User: The target is a SOSS complex subunit B homolog from Strongyloididae, and the sequence may cover only one domain. The binder is a nanobody. Here are the two chains, numbered sequentially from their first residues.
Target: MVNGDNKVASLHSMKIIPIASLVPQMPAVNLEFMVLEKGEIQTAANRRIFVVVKIADKTGSCQLTIWNEFAEFVRIGDICRLADGIVQVYKGKLGVVCGKNSKIMKFGEFFLNISEVPDVSTYKEEYRQYGKEISNL
Starting nanobody: EVQLVESGGGLVQPGGSLRLSCAASGRILDNWELGWFRQAPGQEREFVALISWAEDNTDYSDSAKGRFTISRDNAKNTVYLQMNSLKPEDTGVYFCAALFEYLPDFVYWGQGTQVTVSS
How does the starting design sit?

Advisor: First, a caution: both the structures and the binding effects discussed here are computed predictions, not measurements. In the model, CDR3 makes most of the contacts. Y102 lies against target W67, I86, V97 and G99, and its side chain H-bonds to the backbone of K100. Nearby, L99 meets target N46, F100 meets K132, L103 meets Y90 and P104 meets F50. CDR1 contributes E33, which H-bonds to target N46 and forms a salt bridge with R48. From CDR2, L50 touches target N46 and D59 pairs with R47. Framework residues F47 and Y60 also reach R47.

User: Take a variant with two substitutions, N57D in CDR2 and Y102V in CDR3. What is at stake?

Advisor: N57 has no steady target contact, whereas Y102 has the broad contact just described. The variant is predicted to bind worse, so the working design stays as it was. The model gives no reliable placement for either new residue. A likely factor is that valine lacks both the aromatic ring and the hydroxyl of tyrosine, though N57D changed at the same time.

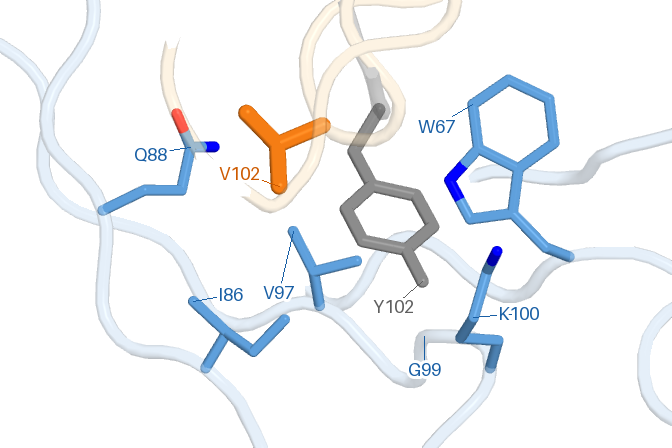
Close-up of Y102V, with the old side chain gray, the new one orange and target residues W67, I86, Q88, V97, G99 and K100 blue. The close-ups each come from a single predicted structure, whose polar contacts are dashed; the description keeps to bonds found in a majority of the models.

User: Now two CDR1 substitutions together, L29G and E33Q.

Advisor: L29 has no steady contact with the target. E33 has its H-bond to target N46 and its salt bridge with R48. This variant is predicted to bind better, and both substitutions are carried forward. Q33 keeps the H-bond to N46 but, being neutral, gives up the salt bridge. Elsewhere, the backbone of E101 gains an H-bond to target R48. The contacts don't show which substitution helps, only that the charge at 33 seems dispensable.

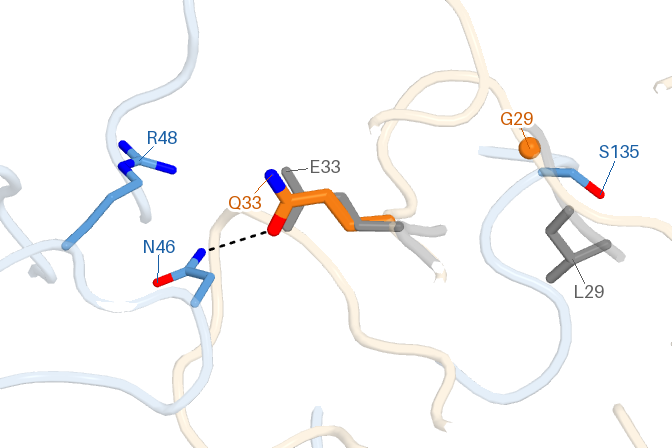
Close-up of E33Q and L29G, with target residues N46, R48 and S135.

User: With G29 and Q33 in place, what about D59S in CDR2 plus P104T in CDR3?

Advisor: D59 forms a salt bridge with target R47, and P104 now rests against both F50 and W67. The variant scores far below the working design in the predictions, and neither substitution is kept. Neither new residue is placed with confidence. Serine has no charge to offer R47, which probably costs something, but the pair can't be separated here.

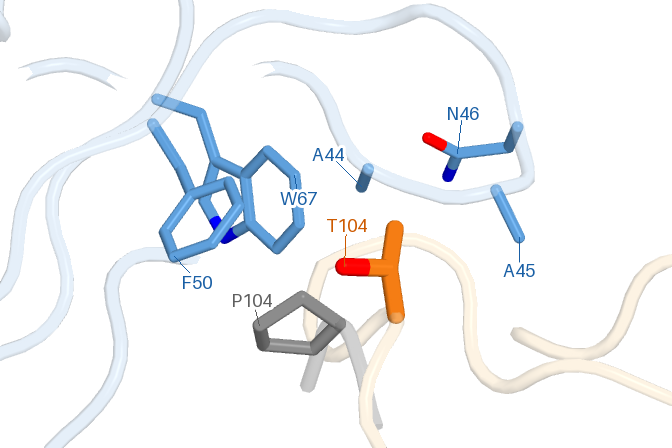
Close-up of P104T, laid onto the earlier design's pose, with target residues A44, A45, N46, F50 and W67.

User: Next, a single substitution in CDR3: E101P.

Advisor: E101 meets the target through its backbone, which H-bonds to R48. The proline variant is predicted to bind far more weakly, so E101 stays. P101 has no dependable modelled position, and the contact with R48 is gone. Proline's ring restricts the backbone, which may be why this stretch of the loop tolerates it poorly.

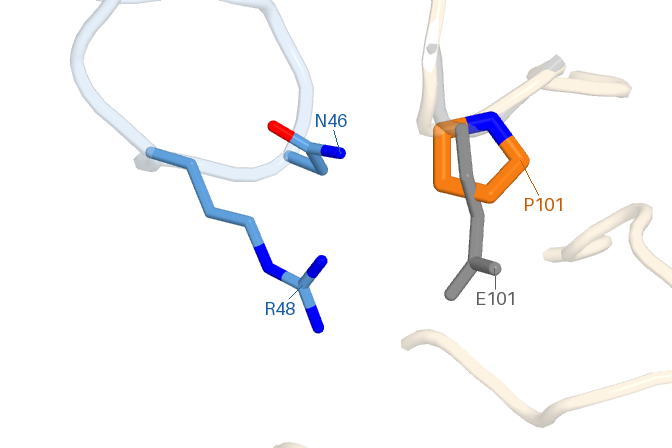
Close-up of E101P, with target residues N46 and R48.

User: Then E55D in CDR2, combined with P104W?

Advisor: E55 forms a salt bridge with target K100, while P104 sits against F50 and W67. The variant is predicted to bind far worse, and the working design is unchanged. The model places neither D55 nor W104 reliably. Aspartate keeps the negative charge but is shorter, and tryptophan is much bulkier than proline. Either could contribute, and nothing here separates them.

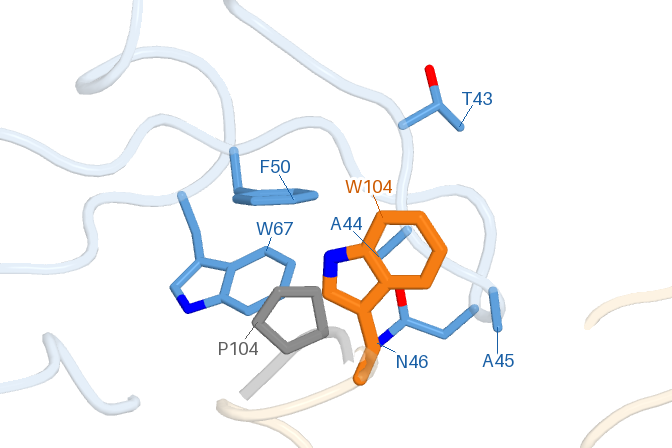
Close-up of P104W, laid onto the earlier design's pose, with target residues T43, A44, A45, N46, F50 and W67.

User: Y102 again, this time alone: Y102M.

Advisor: In the working design, Y102 touches target I86, V97 and G99, and its side chain H-bonds to the backbone of K100. With methionine, the variant scores below the working design in the predictions, so Y102 is retained. M102 still lies against V97, G99 and K100, but it loses I86 and the H-bond. Methionine is greasy enough to stay in contact, yet it has no hydroxyl, a plausible reason for the loss.

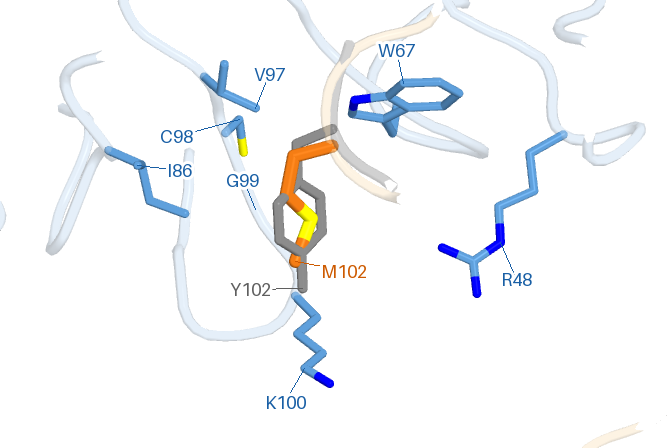
Close-up of Y102M, with target residues R48, W67, I86, V97, C98, G99 and K100.

User: Further along CDR3, what does F106R do?

Advisor: F106 lies against target Y90. Replacing it with arginine gives a variant predicted to bind far more tightly, and R106 joins the working design. The new side chain keeps Y90, reaches G131 and H-bonds to the backbone there. The whole pose shifts: framework F37 now meets target A45, while the H-bonds from E101's backbone to R48 and from Y102's side chain to the backbone of K100 disappear. Arginine's long, polar side chain can do what phenylalanine can't, which probably explains part of the gain.

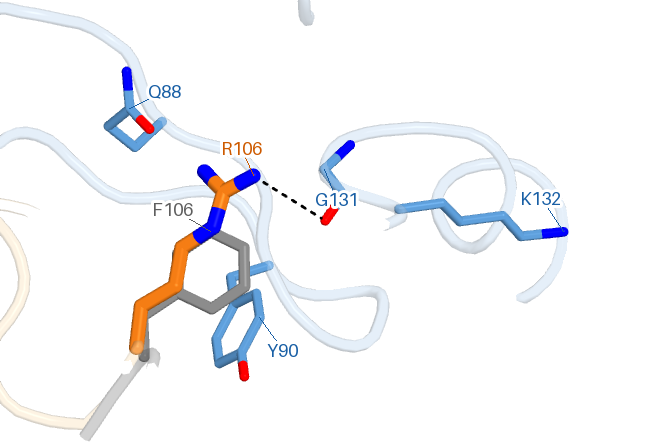
Close-up of F106R, with target residues Q88, Y90, G131 and K132.

User: On top of R106, consider S52E in CDR2 with E101M in CDR3.

Advisor: S52 has no steady contact, and after the shift E101 only grazes target N46, R48 and W67. The variant is predicted to bind better, and both substitutions are carried forward. E52 still makes no steady contact. The backbone of M101 H-bonds to target R48, F100 gains N136 and Y102 gains C98. Those contacts fit the improvement, but they don't reveal how much each substitution contributes.

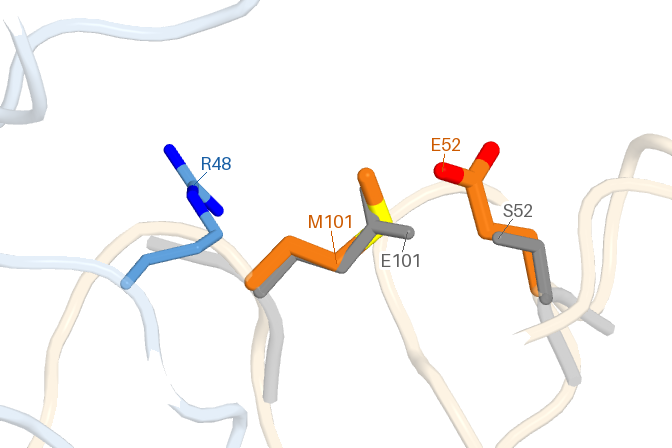
Close-up of E101M and S52E, with target residue R48.

User: With E52 and M101 included, what about P104E and Y108L, both in CDR3?

Advisor: P104 touches target F50 and W67, and Y108's side chain H-bonds to the backbone of G131. This variant is predicted to bind far worse and is dropped. E104 keeps F50 but not W67, and L108 touches I134 instead of making the H-bond. Contacts from V2 to target E133, and from the backbones of D30 and N31 to N136, also vanish. A charged side chain beside two aromatic residues and a leucine that can't H-bond are both plausible liabilities.

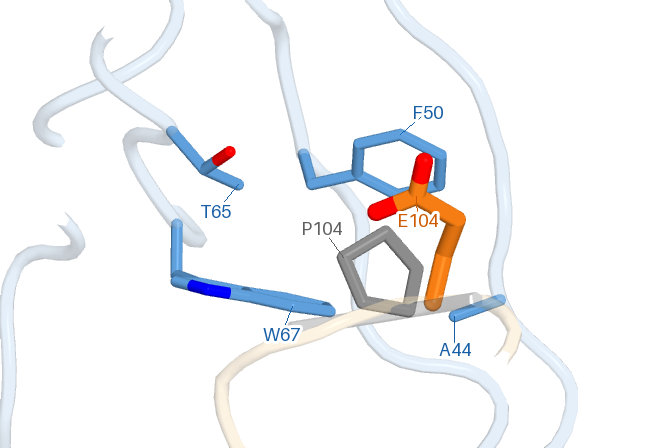
Close-up of P104E, with target residues A44, F50, T65 and W67.

User: In CDR1, try N31T.

Advisor: N31 meets target N136 twice over, with a backbone H-bond and with its side chain. The threonine variant is predicted to bind more weakly, so N31 remains. T31 makes only slight contact with N136. Other contacts go too: W32 with S135, F100 with N136, and R106's side-chain H-bond to the backbone of S135. Threonine lacks asparagine's amide, which may matter, but the wider losses suggest the effect isn't purely local.

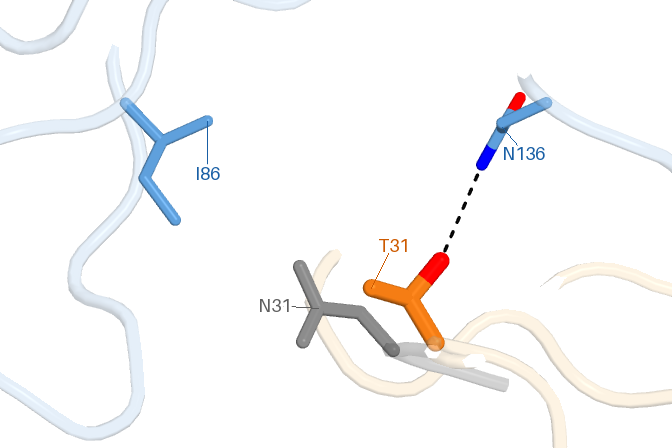
Close-up of N31T, with target residues I86 and N136.

User: And W32F in CDR1 together with D105G in CDR3?

Advisor: W32 covers target I134 and S135, and its side chain H-bonds to the backbone of S135. D105 lies against Y90. The variant scores below the working design in the predictions and isn't adopted. F32 keeps only I134, G105 just brushes Y90, and N31 and the backbone of D30 lose N136. Phenylalanine is aromatic but can't make tryptophan's side-chain H-bond, a likely contribution that D105G leaves unisolated.

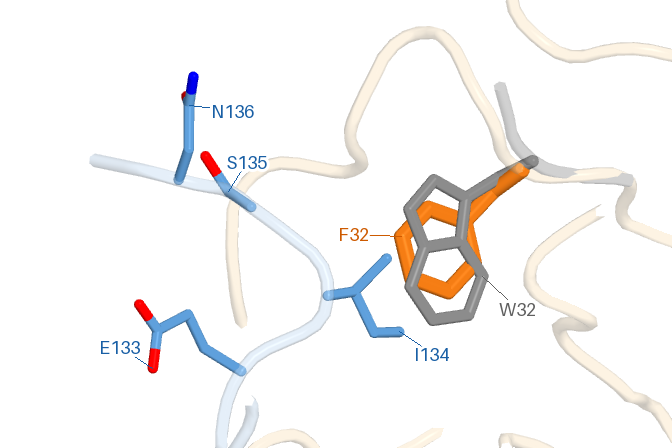
Close-up of W32F, with target residues E133, I134, S135 and N136.

User: Two neighbours in CDR3: L103S and P104L.

Advisor: L103 touches target Y90 and V97, and P104 touches F50 and W67. The variant is predicted to bind far more weakly, so both original residues stay. Neither S103 nor L104 has a trustworthy modelled position. Serine is small and polar, so it probably suits the surface around Y90 and V97 less well than leucine. The share due to P104L is unknown.

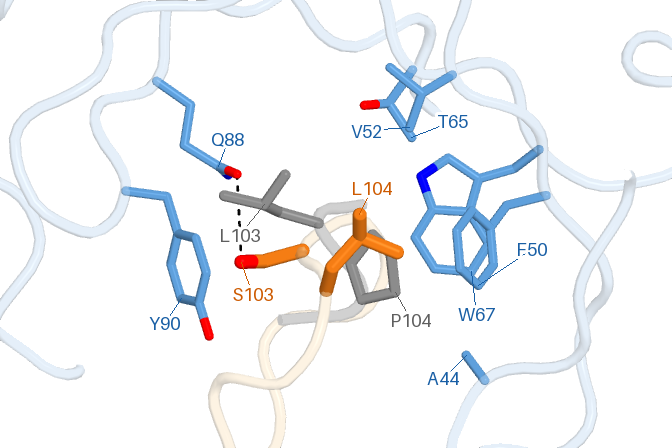
Close-up of P104L and L103S, with target residues A44, F50, V52, T65, W67, Q88 and Y90.

User: What about L50M in CDR2 with F100L in CDR3?

Advisor: L50 sits against target N46, and F100 against Q88 and N136. This variant is predicted to bind far worse, and the working design holds. M50 has only faint contact with N46, and L100 has no steady contact. I28 and W32 gain target L137, but V2 loses E133, and I28 and G29 lose I134. Leucine lacks phenylalanine's flat ring, which may explain its failure to hold Q88 and N136.

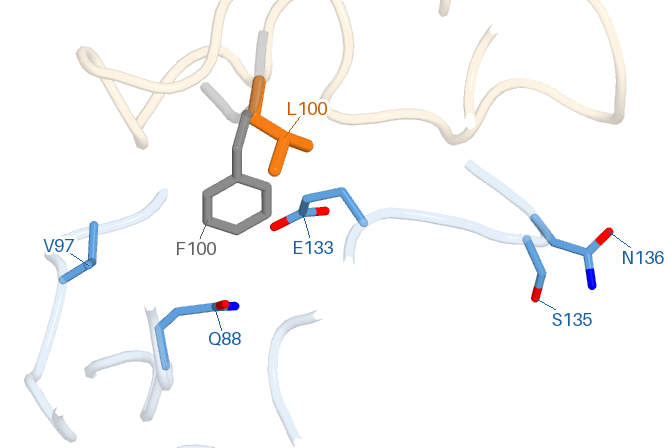
Close-up of F100L, with target residues Q88, V97, E133, S135 and N136.

User: Try V107E alone, also in CDR3.

Advisor: V107 makes only marginal contact with target Y90. The variant is predicted to bind about as well as the working design, and V107 is kept. E107 lightly touches A45 and Y90. With so little contact before or after, this position probably has little influence.

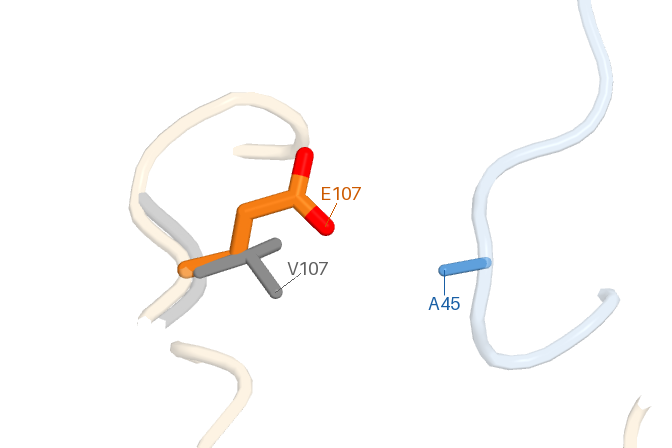
Close-up of V107E, with target residue A45.

User: F100 and P104 together, then: F100I and P104A.

Advisor: F100 rests on target Q88 and N136, P104 on F50 and W67. The variant scores far below the working design in the predictions, so neither change is kept. The pose shifts. I100 moves to I134 and A104 to N46, while M101's backbone H-bonds to N46 and Y102 touches W67. The CDR1 contacts of I28 and G29 with I134 are lost, as is V2's with E133. Both replacements lack the original ring, a possible reason the loop settles elsewhere.

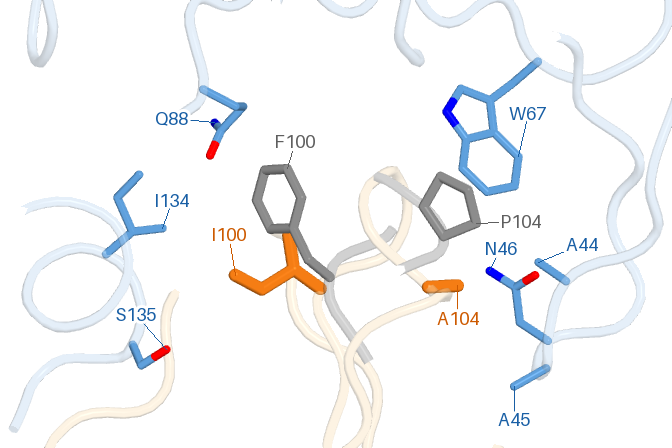
Close-up of P104A and F100I, with target residues A44, A45, N46, W67, Q88, I134 and S135.

User: Now G29S, at a position already changed once.

Advisor: G29 forms a backbone-to-backbone H-bond with target I134. The serine variant is predicted to bind worse, so glycine stays. S29 only skims I134 and S135. R27 gains a backbone H-bond with S135, but V2 loses E133, and the backbones of D30 and N31 lose N136. Glycine's lack of a side chain may let the backbone come close here.

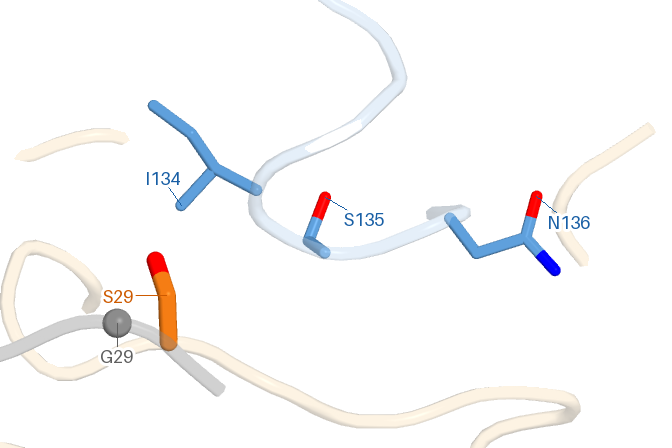
Close-up of G29S, with target residues I134, S135 and N136.

User: And W32I with Y102F?

Advisor: W32 has its contacts with target I134 and S135. Y102 touches I86, V97, C98, G99 and K100, with a backbone H-bond to W67 and a side-chain H-bond to the backbone of K100. The variant is predicted to bind far more weakly and is set aside. I32 moves to L137, and F102 keeps only G99 and K100. Neither replacement can make the original side-chain H-bond, a probable cost, though the two effects can't be split.

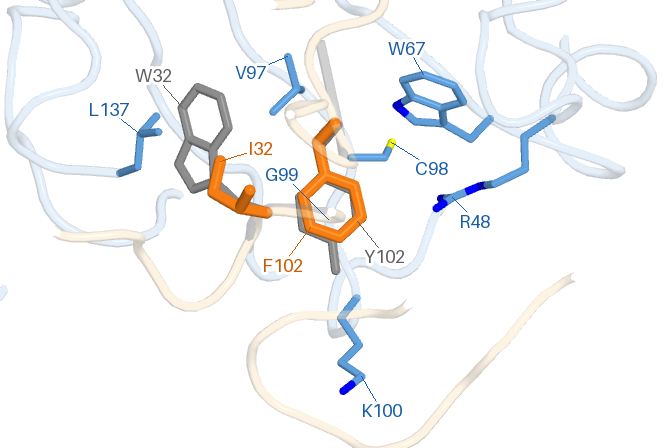
Close-up of Y102F and W32I, with target residues R48, W67, V97, C98, G99, K100 and L137.

User: Which design is the overall best, and what does this target want from a binder?

Advisor: The best is the working design with L29G, E33Q, S52E, E101M and F106R, predicted to bind far better than the start.
Final nanobody: EVQLVESGGGLVQPGGSLRLSCAASGRIGDNWQLGWFRQAPGQEREFVALIEWAEDNTDYSDSAKGRFTISRDNAKNTVYLQMNSLKPEDTGVYFCAALFMYLPDRVYWGQGTQVTVSS

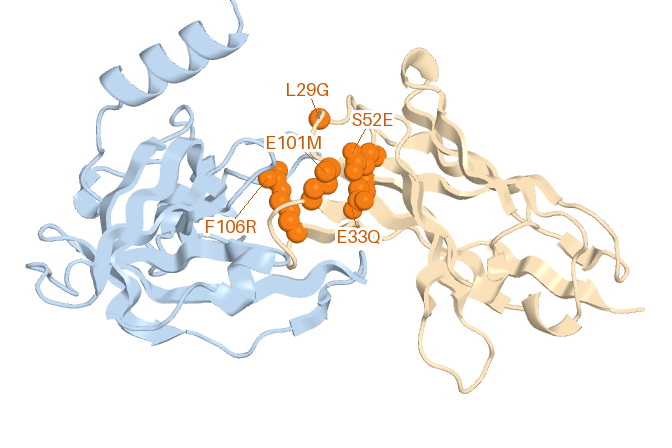
The whole final complex, with the target pale blue, the binder pale orange and the side chains that differ from the start shown as orange spheres.

User: And the lessons, position by position?

Advisor: The predictions favor an aromatic residue with a hydroxyl at 102: methionine alone is worse, and valine and phenylalanine fare poorly in pairs. At 106 they favor a long, polar arginine, which in the final model H-bonds to target Q88 and to the backbones of E133, S135 and L137. P104 seems to suit target F50 and W67. Threonine, tryptophan, glutamate, leucine and alanine all appear in far weaker variants, but never alone, so its importance is likely rather than proven.

In CDR1, they favor glycine at 29 over serine, asparagine at 31 over threonine, and probably tryptophan at 32, where side-chain H-bonding accompanies aromatic contact. A neutral glutamine at 33 is acceptable. Greasy L103 and aromatic F100 look valuable, as does an acid at 59 facing target R47, though each was tested only alongside another change. At 101, avoid proline; methionine is in the best design, but its own effect isn't isolated. Position 107 appears permissive.

Overall, the predictions favor aromatic and greasy side chains against target F50, W67, Y90 and V97, with polar groups reaching the backbone from K100 and from G131 to L137. They advise against trimming those side chains or removing their H-bonding groups.